Shaping a minibinder for a hemerythrin-like protein

A tyrosine on one of the target's helices meets several turns of a binder helix at once. It belongs to a hemerythrin-like domain-containing protein from unclassified Thermoplasmatales, and the binder is an 80-residue miniprotein. All structures and binding effects here are computed, and only experiments could confirm them.

The target sequence is: MEEPISAEHSELMTLLYTAEQESHDNSGVIKEVASVFSGHADREEETLVPVLGFMKEWFSGSKQVDVSFLKAKANEFRLEVGTMINEHAQILKLFDEMSTGGEKDACLLSNLRKFMKRHSVIEEYYFYPMATYACKIIDGL

The starting binder is: MRRRLSEEEEEEEAEELVDVAEELLEESETEPLTKEQLAEIFDVLSRIFRVLTIARNPEVRRRLMTIFSRLARVLINALA

The two are predicted to dock like this:
Amino acid sequence: MEEPISAEHSELMTLLYTAEQESHDNSGVIKEVASVFSGHADREEETLVPVLGFMKEWFSGSKQVDVSFLKAKANEFRLEVGTMINEHAQILKLFDEMSTGGEKDACLLSNLRKFMKRHSVIEEYYFYPMATYACKIIDGL
Amino acid sequence: MRRRLSEEEEEEEAEELVDVAEELLEESETEPLTKEQLAEIFDVLSRIFRVLTIARNPEVRRRLMTIFSRLARVLINALA
Repeated sequence: MEEPISAEHSELMTLLYTAEQESHDNSGVIKEVASVFSGHADREEETLVPVLGFMKEWFSGSKQVDVSFLKAKANEFRLEVGTMINEHAQILKLFDEMSTGGEKDACLLSNLRKFMKRHSVIEEYYFYPMATYACKIIDGL
Repeated sequence: MRRRLSEEEEEEEAEELVDVAEELLEESETEPLTKEQLAEIFDVLSRIFRVLTIARNPEVRRRLMTIFSRLARVLINALA
């Protein structure tokens, strides 16, 4: 699970930088989205990703896990998940503040918003709940 | 190094992943899942999400998102 999450973060960052360069009316707001998303992605890669990575080891029956590291990451995830949800809401609100008058970029910005919304839904509905249960397993190690 | 798939290759990968996921969903409805089946579900979810990230065909994205959400719910419920 770790590699696909990092790949999605990289793809969204690339699309945000491209849109910032190409947008005439919204480059400032897109830059703000990119800044928030970059911090959000870093936070997930430090917390969500290690916790979900443990699930692979758990299902395989591996006894070679760094328990002290995993317990720290589980605690960090629990402390940060509310912030990560708020970052999703902040990013989508910033998209709603963008100008819709430029037809050239309207499709690009709409598609980027849809991609960001899908990212948010997958994490909030599936990855964050999976990680929450993984944290409970890590607690019992 | 990740290699980009053609749209035809994306469609074929998605069909294979949908078929595997549907089999796992059917198994989950009849018996409690083993750890081996949970590992397979988690691996399939990872593979579906990888294709979702790069897929450019909206139909492929929609089909994969639908099957992802169904399979992910099975995994979450099994962990609860």

Each variant is built on the best design so far, called the parent. Substitutions always refer to the binder, which meets the target mainly through its second and third helices.

What does S46E/R61Q/S69P do to the starting design? The modelled interaction gets stronger, and this variant becomes the parent. On helix 2, E46 keeps the hydrogen bond to the target's M1 backbone and adds packing against P4 and a salt bridge with K56. On helix 3, Q61 removes a positive charge beside target R118, while P69 still meets the tyrosine, target Y126. Better charge matching plausibly helps.

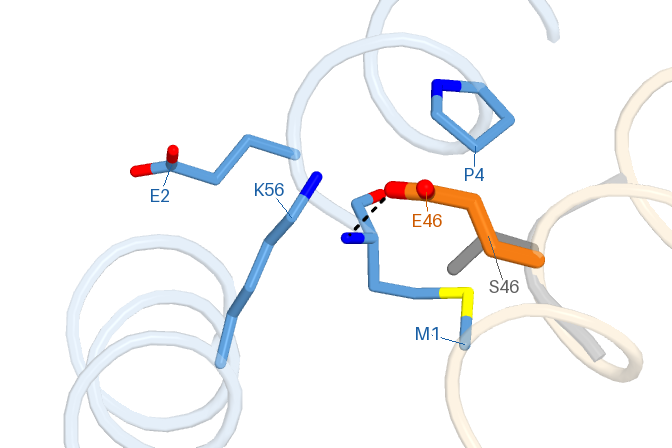
S46E is shown near target M1, P4 and K56, with the old side chain gray, the new one orange and target residues blue. Here and below, any dashes link polar atoms that lie close in one sampled model; the discussion ignores those that don't recur across predictions.

How does K35F/L45Q/A72L fare? The modelled interaction becomes much weaker, with no reliable placement of the binder. In the parent, K35 lies against target W58 and F59, and A72 against Y126. Leucine may crowd that tyrosine, but there are no new contacts to check.

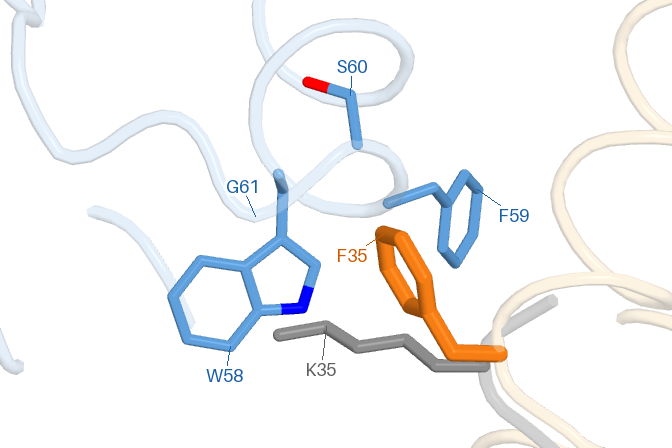
K35F is laid onto the parent's pose beside target W58 and F59.

What about F42L/L52W/R56L? The predicted interaction is far weaker. Binder L42 loses target M1, and W52 reaches target I122 but gives up the backbone hydrogen bond to R118. Either loss could matter. Binder loop position 56 makes no lasting contact before or after.

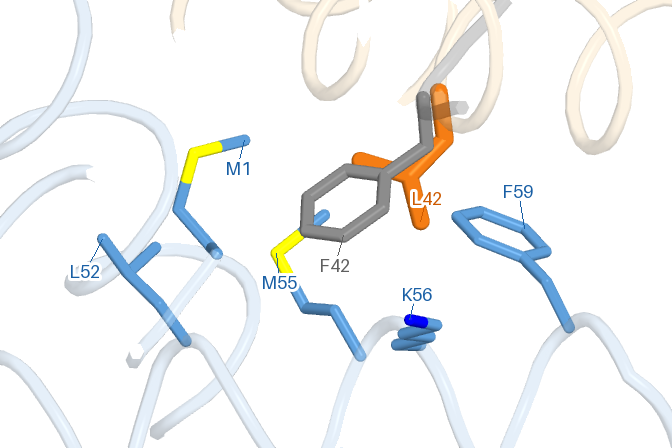
F42L appears with target M1, M55, K56 and F59.

What happens when helix 2 takes E46M/R50Y/T53V? The modelled interaction strengthens, making this the new parent. M46 gives up glutamate's polar bonds and lies against target P4 and F127. Y50 trades a salt bridge with target E3 for packing across M1, E2, P4 and A7, while V53 adds target E11 to its contacts with A7 and E8. This patch seems to reward surface coverage, though no single substitution can take the credit.

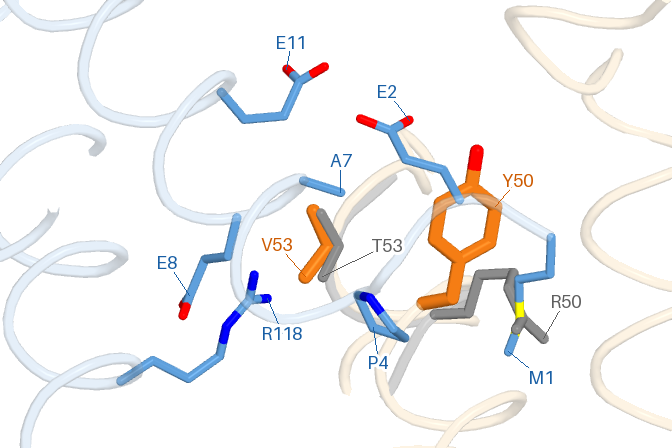
T53V and R50Y are drawn with target M1, E2, P4, A7, E8 and E11.

And when helix 3 takes A72S/I76L/N77R? The modelled interaction holds about steady, so the parent stays. S72 still fits against target Y126, L76 keeps isoleucine's partners and adds target P129, and R77 makes no lasting contact.

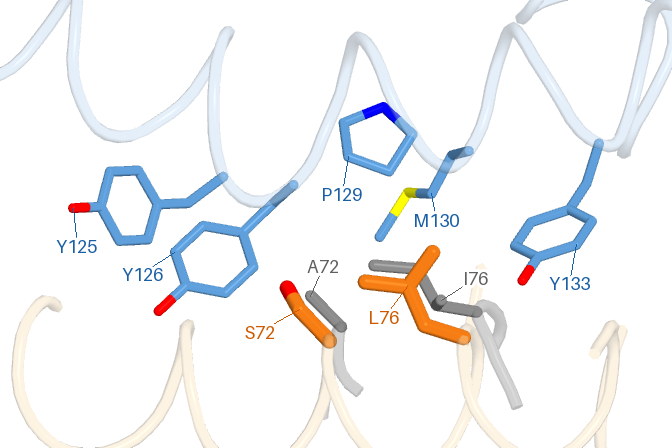
I76L and A72S face target Y126, P129, M130 and Y133.

What follows from M46D/Q61V/F68L? The modelled interaction weakens sharply. D46 hydrogen-bonds to the target's M1 backbone but leaves F127, and V61 leaves target F115. L68 also loses target F127 and only grazes I122 and Y126. Uncovering these hydrophobic residues probably costs more than the hydrogen bond repays.

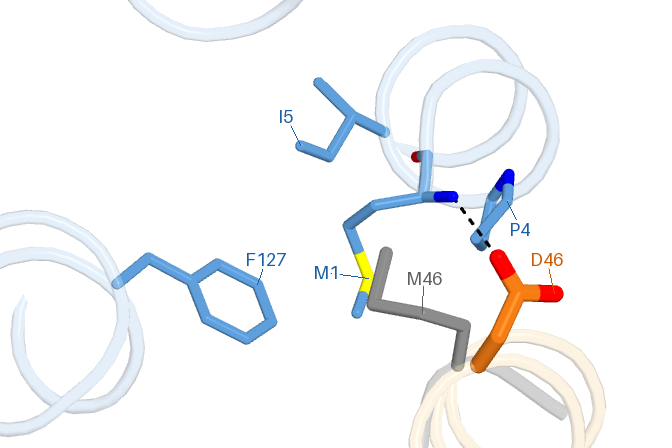
M46D is shown with target M1, P4, I5 and F127.

Where does K35N/L38M/F49H lead? Predicted strength is essentially unchanged, and the parent is kept. H49 loses target I5 but retains P4, I122 and F127 and hydrogen-bonds to E8, suggesting that this polar ring can stand in for phenylalanine. M38 still rests on target F59, which N35 only brushes.

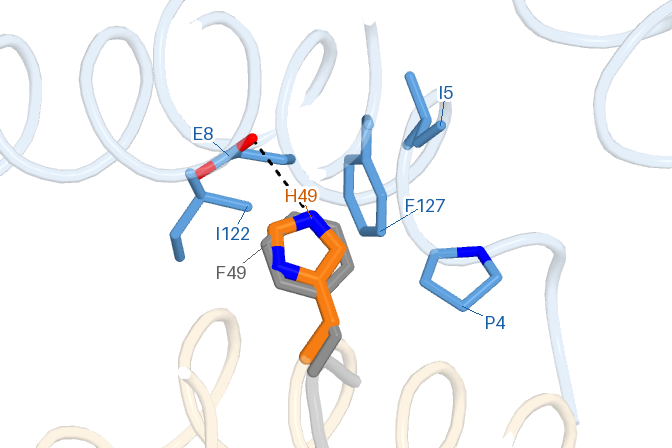
F49H sits among target P4, I5, E8, I122 and F127.

How does R2L/P69V/I76L compare? The modelled interaction stays about level, so the parent remains. Binder loop position 2 has no lasting partner, V69 meets target Y126 as proline does, and L76 again adds target P129. Binder A80 loses target Y133, but the hydrophobic face is largely preserved.

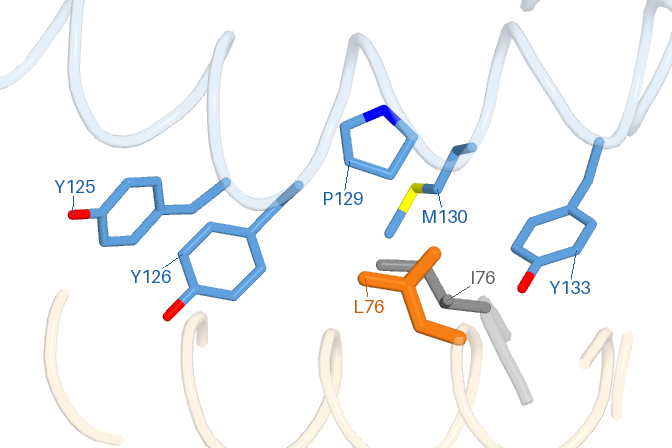
I76L appears beside target Y126, P129, M130 and Y133.

What comes of combining L38M/F49H/A72S? Little changes in the modelled interaction, and the parent stands. M38 and S72 keep target F59 and Y126 respectively. H49 again hydrogen-bonds to target E8, this time retaining I5 as well.

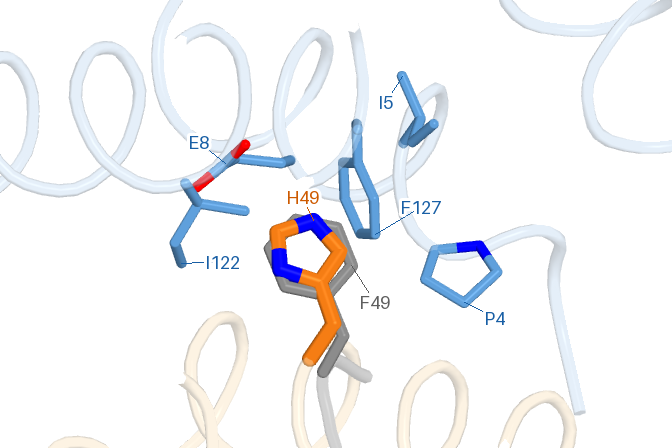
F49H is drawn with target P4, I5, E8, I122 and F127.

What is the effect of F42M/M46I/F49Y? The modelled interaction gets weaker. Y49 keeps phenylalanine's partners and adds a hydrogen bond to target E8, but M42 loses target F59 and I46 loses target F127. Both now touch target M1, which may be a poor exchange for those aromatic rings.

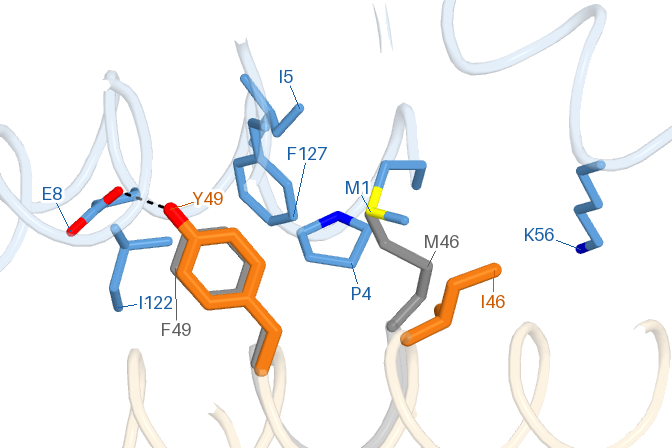
F49Y and M46I are shown with target M1, P4, E8, K56, I122 and F127.

How about M46L/L52V/P69N? A much weaker modelled interaction results. L46 keeps methionine's partners, but neighbouring F49 loses target P4. V52 retains the backbone hydrogen bond to target R118 without the packing, and N69 swaps packing on target Y126 for a hydrogen bond. Polar bonds alone seem not to replace close side-chain contact.

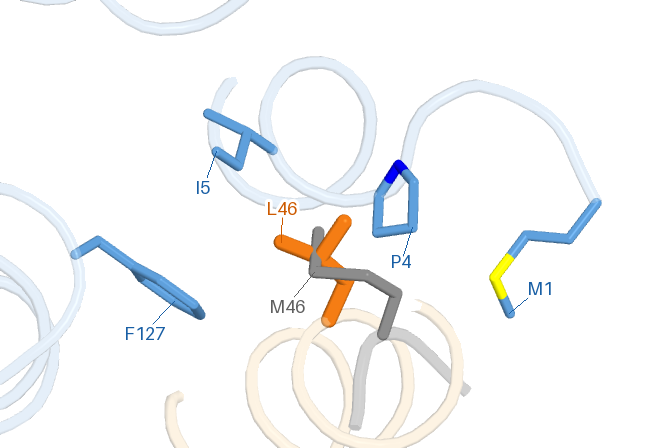
M46L lies near target M1, P4, I5 and F127.

What does K35V/F49P/L79I bring? The modelled interaction gets far weaker, and the binder shifts position. P49 loses target P4, I5 and E8, while I79 trades target M55 and Y133 for I137. Proline lacks both an aromatic ring and a backbone hydrogen-bond donor, so it may distort helix 2 as well as leave a gap.

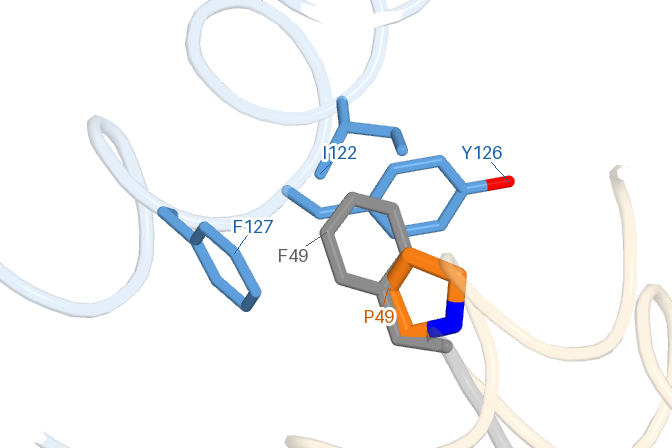
F49P is shown near target I122, Y126 and F127, with the parent laid onto the new pose.

How does F42L/L52F/M65I turn out? The predicted interaction weakens. L42 no longer reaches target F59. Binder F52 gains target I122, but I65 loses it and only skims R118. The branched replacements may lack the reach of phenylalanine and methionine.

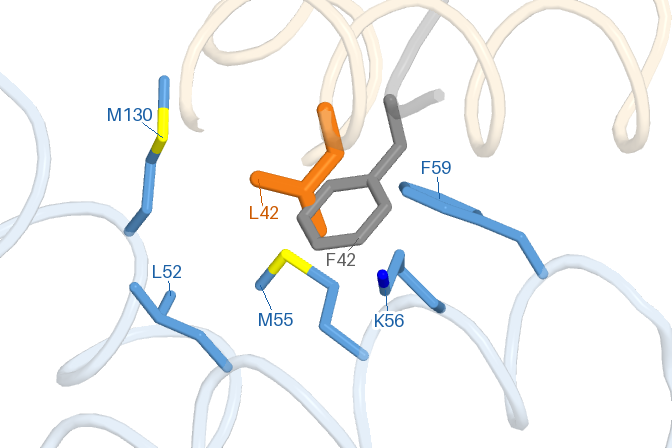
F42L is drawn beside target M55, K56 and F59.

What happens with R47I/V53Y/F68M? The modelled interaction is much weaker, and the binder's placement is uncertain. In the parent, V53 fits against target A7, E8 and E11, and F68 against I122, Y126 and F127. Crowding at the first site or losing the ring at the second could be responsible, though no contacts confirm this.

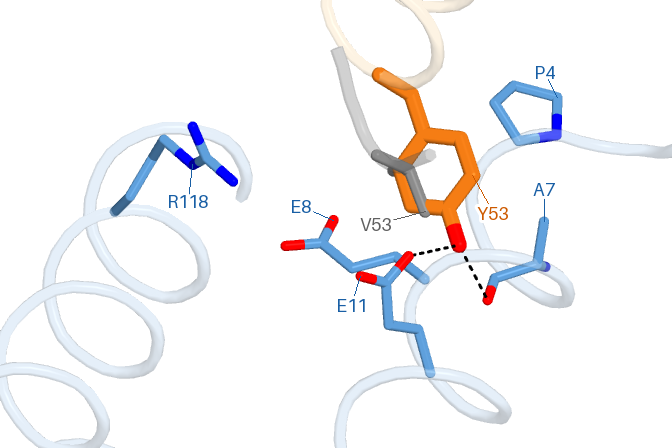
V53Y appears with target A7, E8, E11 and R118.

And with Y50F/P69R/I76T? The modelled interaction weakens greatly. Without the hydroxyl, F50 loses target M1 and E2. R69 adds a hydrogen bond to target Y126, but the smaller, polar T76 loses both Y126 and M130. Thinner coverage by both binder helices is a likely cause.

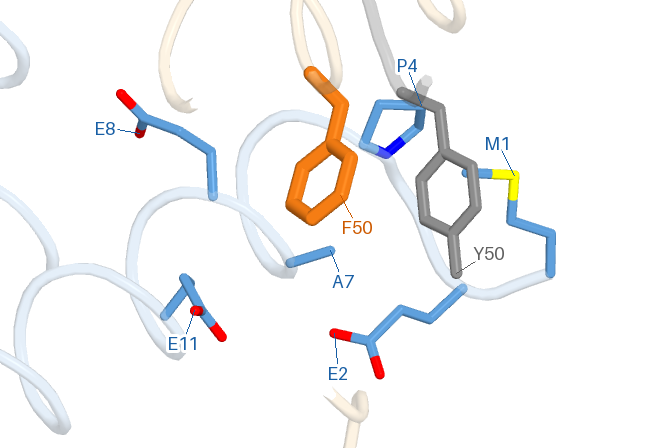
Y50F is shown with target M1, E2, P4 and A7.

What does R47G/R73K/L75Y change? The modelled interaction is about as strong as before, and the parent is retained. G47 nearly lets go of target M1, K73 settles against target Y126, and Y75 keeps target F59 and M130. Position 75 apparently has room for a ring.

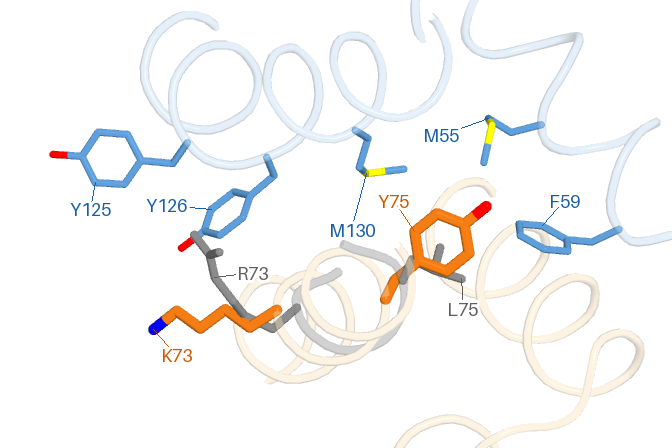
L75Y and R73K face target F59, Y125, Y126 and M130.

How does L38W/F49N/A80I perform? The predicted interaction becomes far weaker. W38 stays on target F59, but binder F42 loses it, and I80 hardly reaches target Y133. Like histidine, N49 hydrogen-bonds to target E8, yet it loses P4, I5 and I122, suggesting that the ring matters more than the bond.

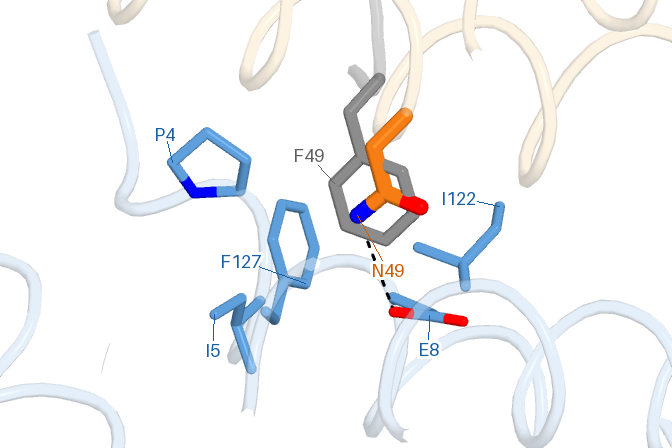
F49N is drawn among target P4, I5, E8, I122 and F127.

What results from Y50E/L52I/M65I? The modelled interaction gets much weaker. E50 keeps only target P4 and brings a negative charge to an acidic stretch. I52 loses the backbone hydrogen bond to target R118, I65 loses target I122, and binder R4 loses its salt bridge with target E11. Repulsion and lost contact may both contribute.

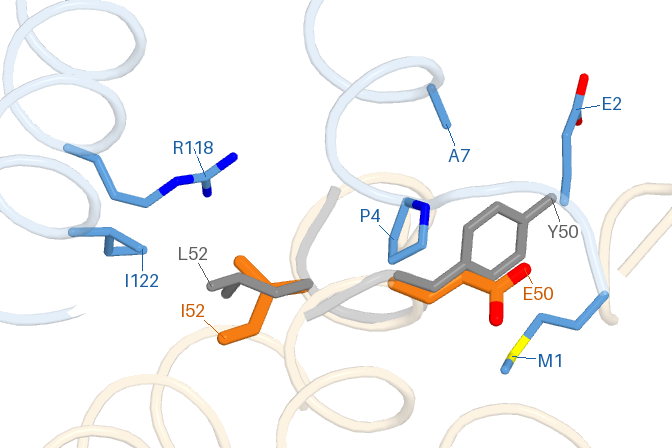
Y50E and L52I appear with target M1, E2, P4, A7, R118 and I122.

The best design overall carries S46M/R50Y/T53V/R61Q/S69P, and its modelled interaction is far stronger than that of the start.

Its sequence is: MRRRLSEEEEEEEAEELVDVAEELLEESETEPLTKEQLAEIFDVLMRIFYVLVIARNPEVQRRLMTIFPRLARVLINALA

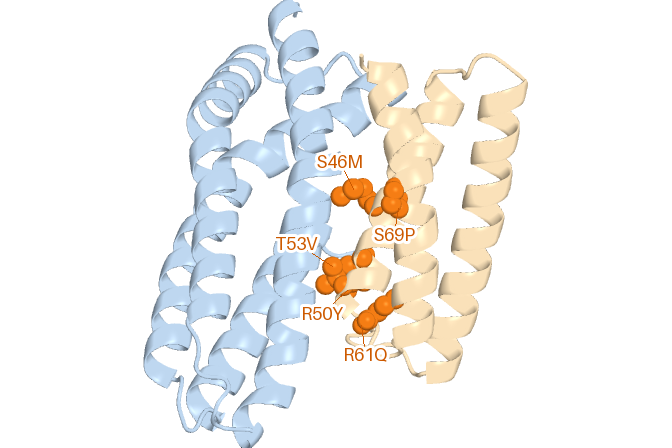
The whole final complex shows the target in pale blue and the binder in pale orange, with side chains that differ from the start as orange spheres.

The predictions favor a broad, mostly hydrophobic face on two binder helices. On helix 2, that means phenylalanine at 42 against target F59, methionine at 46 against P4 and F127, and a flat ring, phenylalanine or histidine, at 49 between P4 and I122. Tyrosine at 50 and valine at 53 cover the start of the target chain, and leucine at 52 holds target R118. On helix 3, they favor uncharged glutamine at 61, methionine at 65 and phenylalanine at 68 against target I122, and isoleucine or leucine at 76 across Y126 and M130.

Binder positions 38 and 75 appear more forgiving. The predictions disfavor variants that shrink the central hydrophobic side chains, put proline at 49, or replace M46 or Y50 with an acidic residue. Because the substitutions come in groups, each of these preferences remains an inference.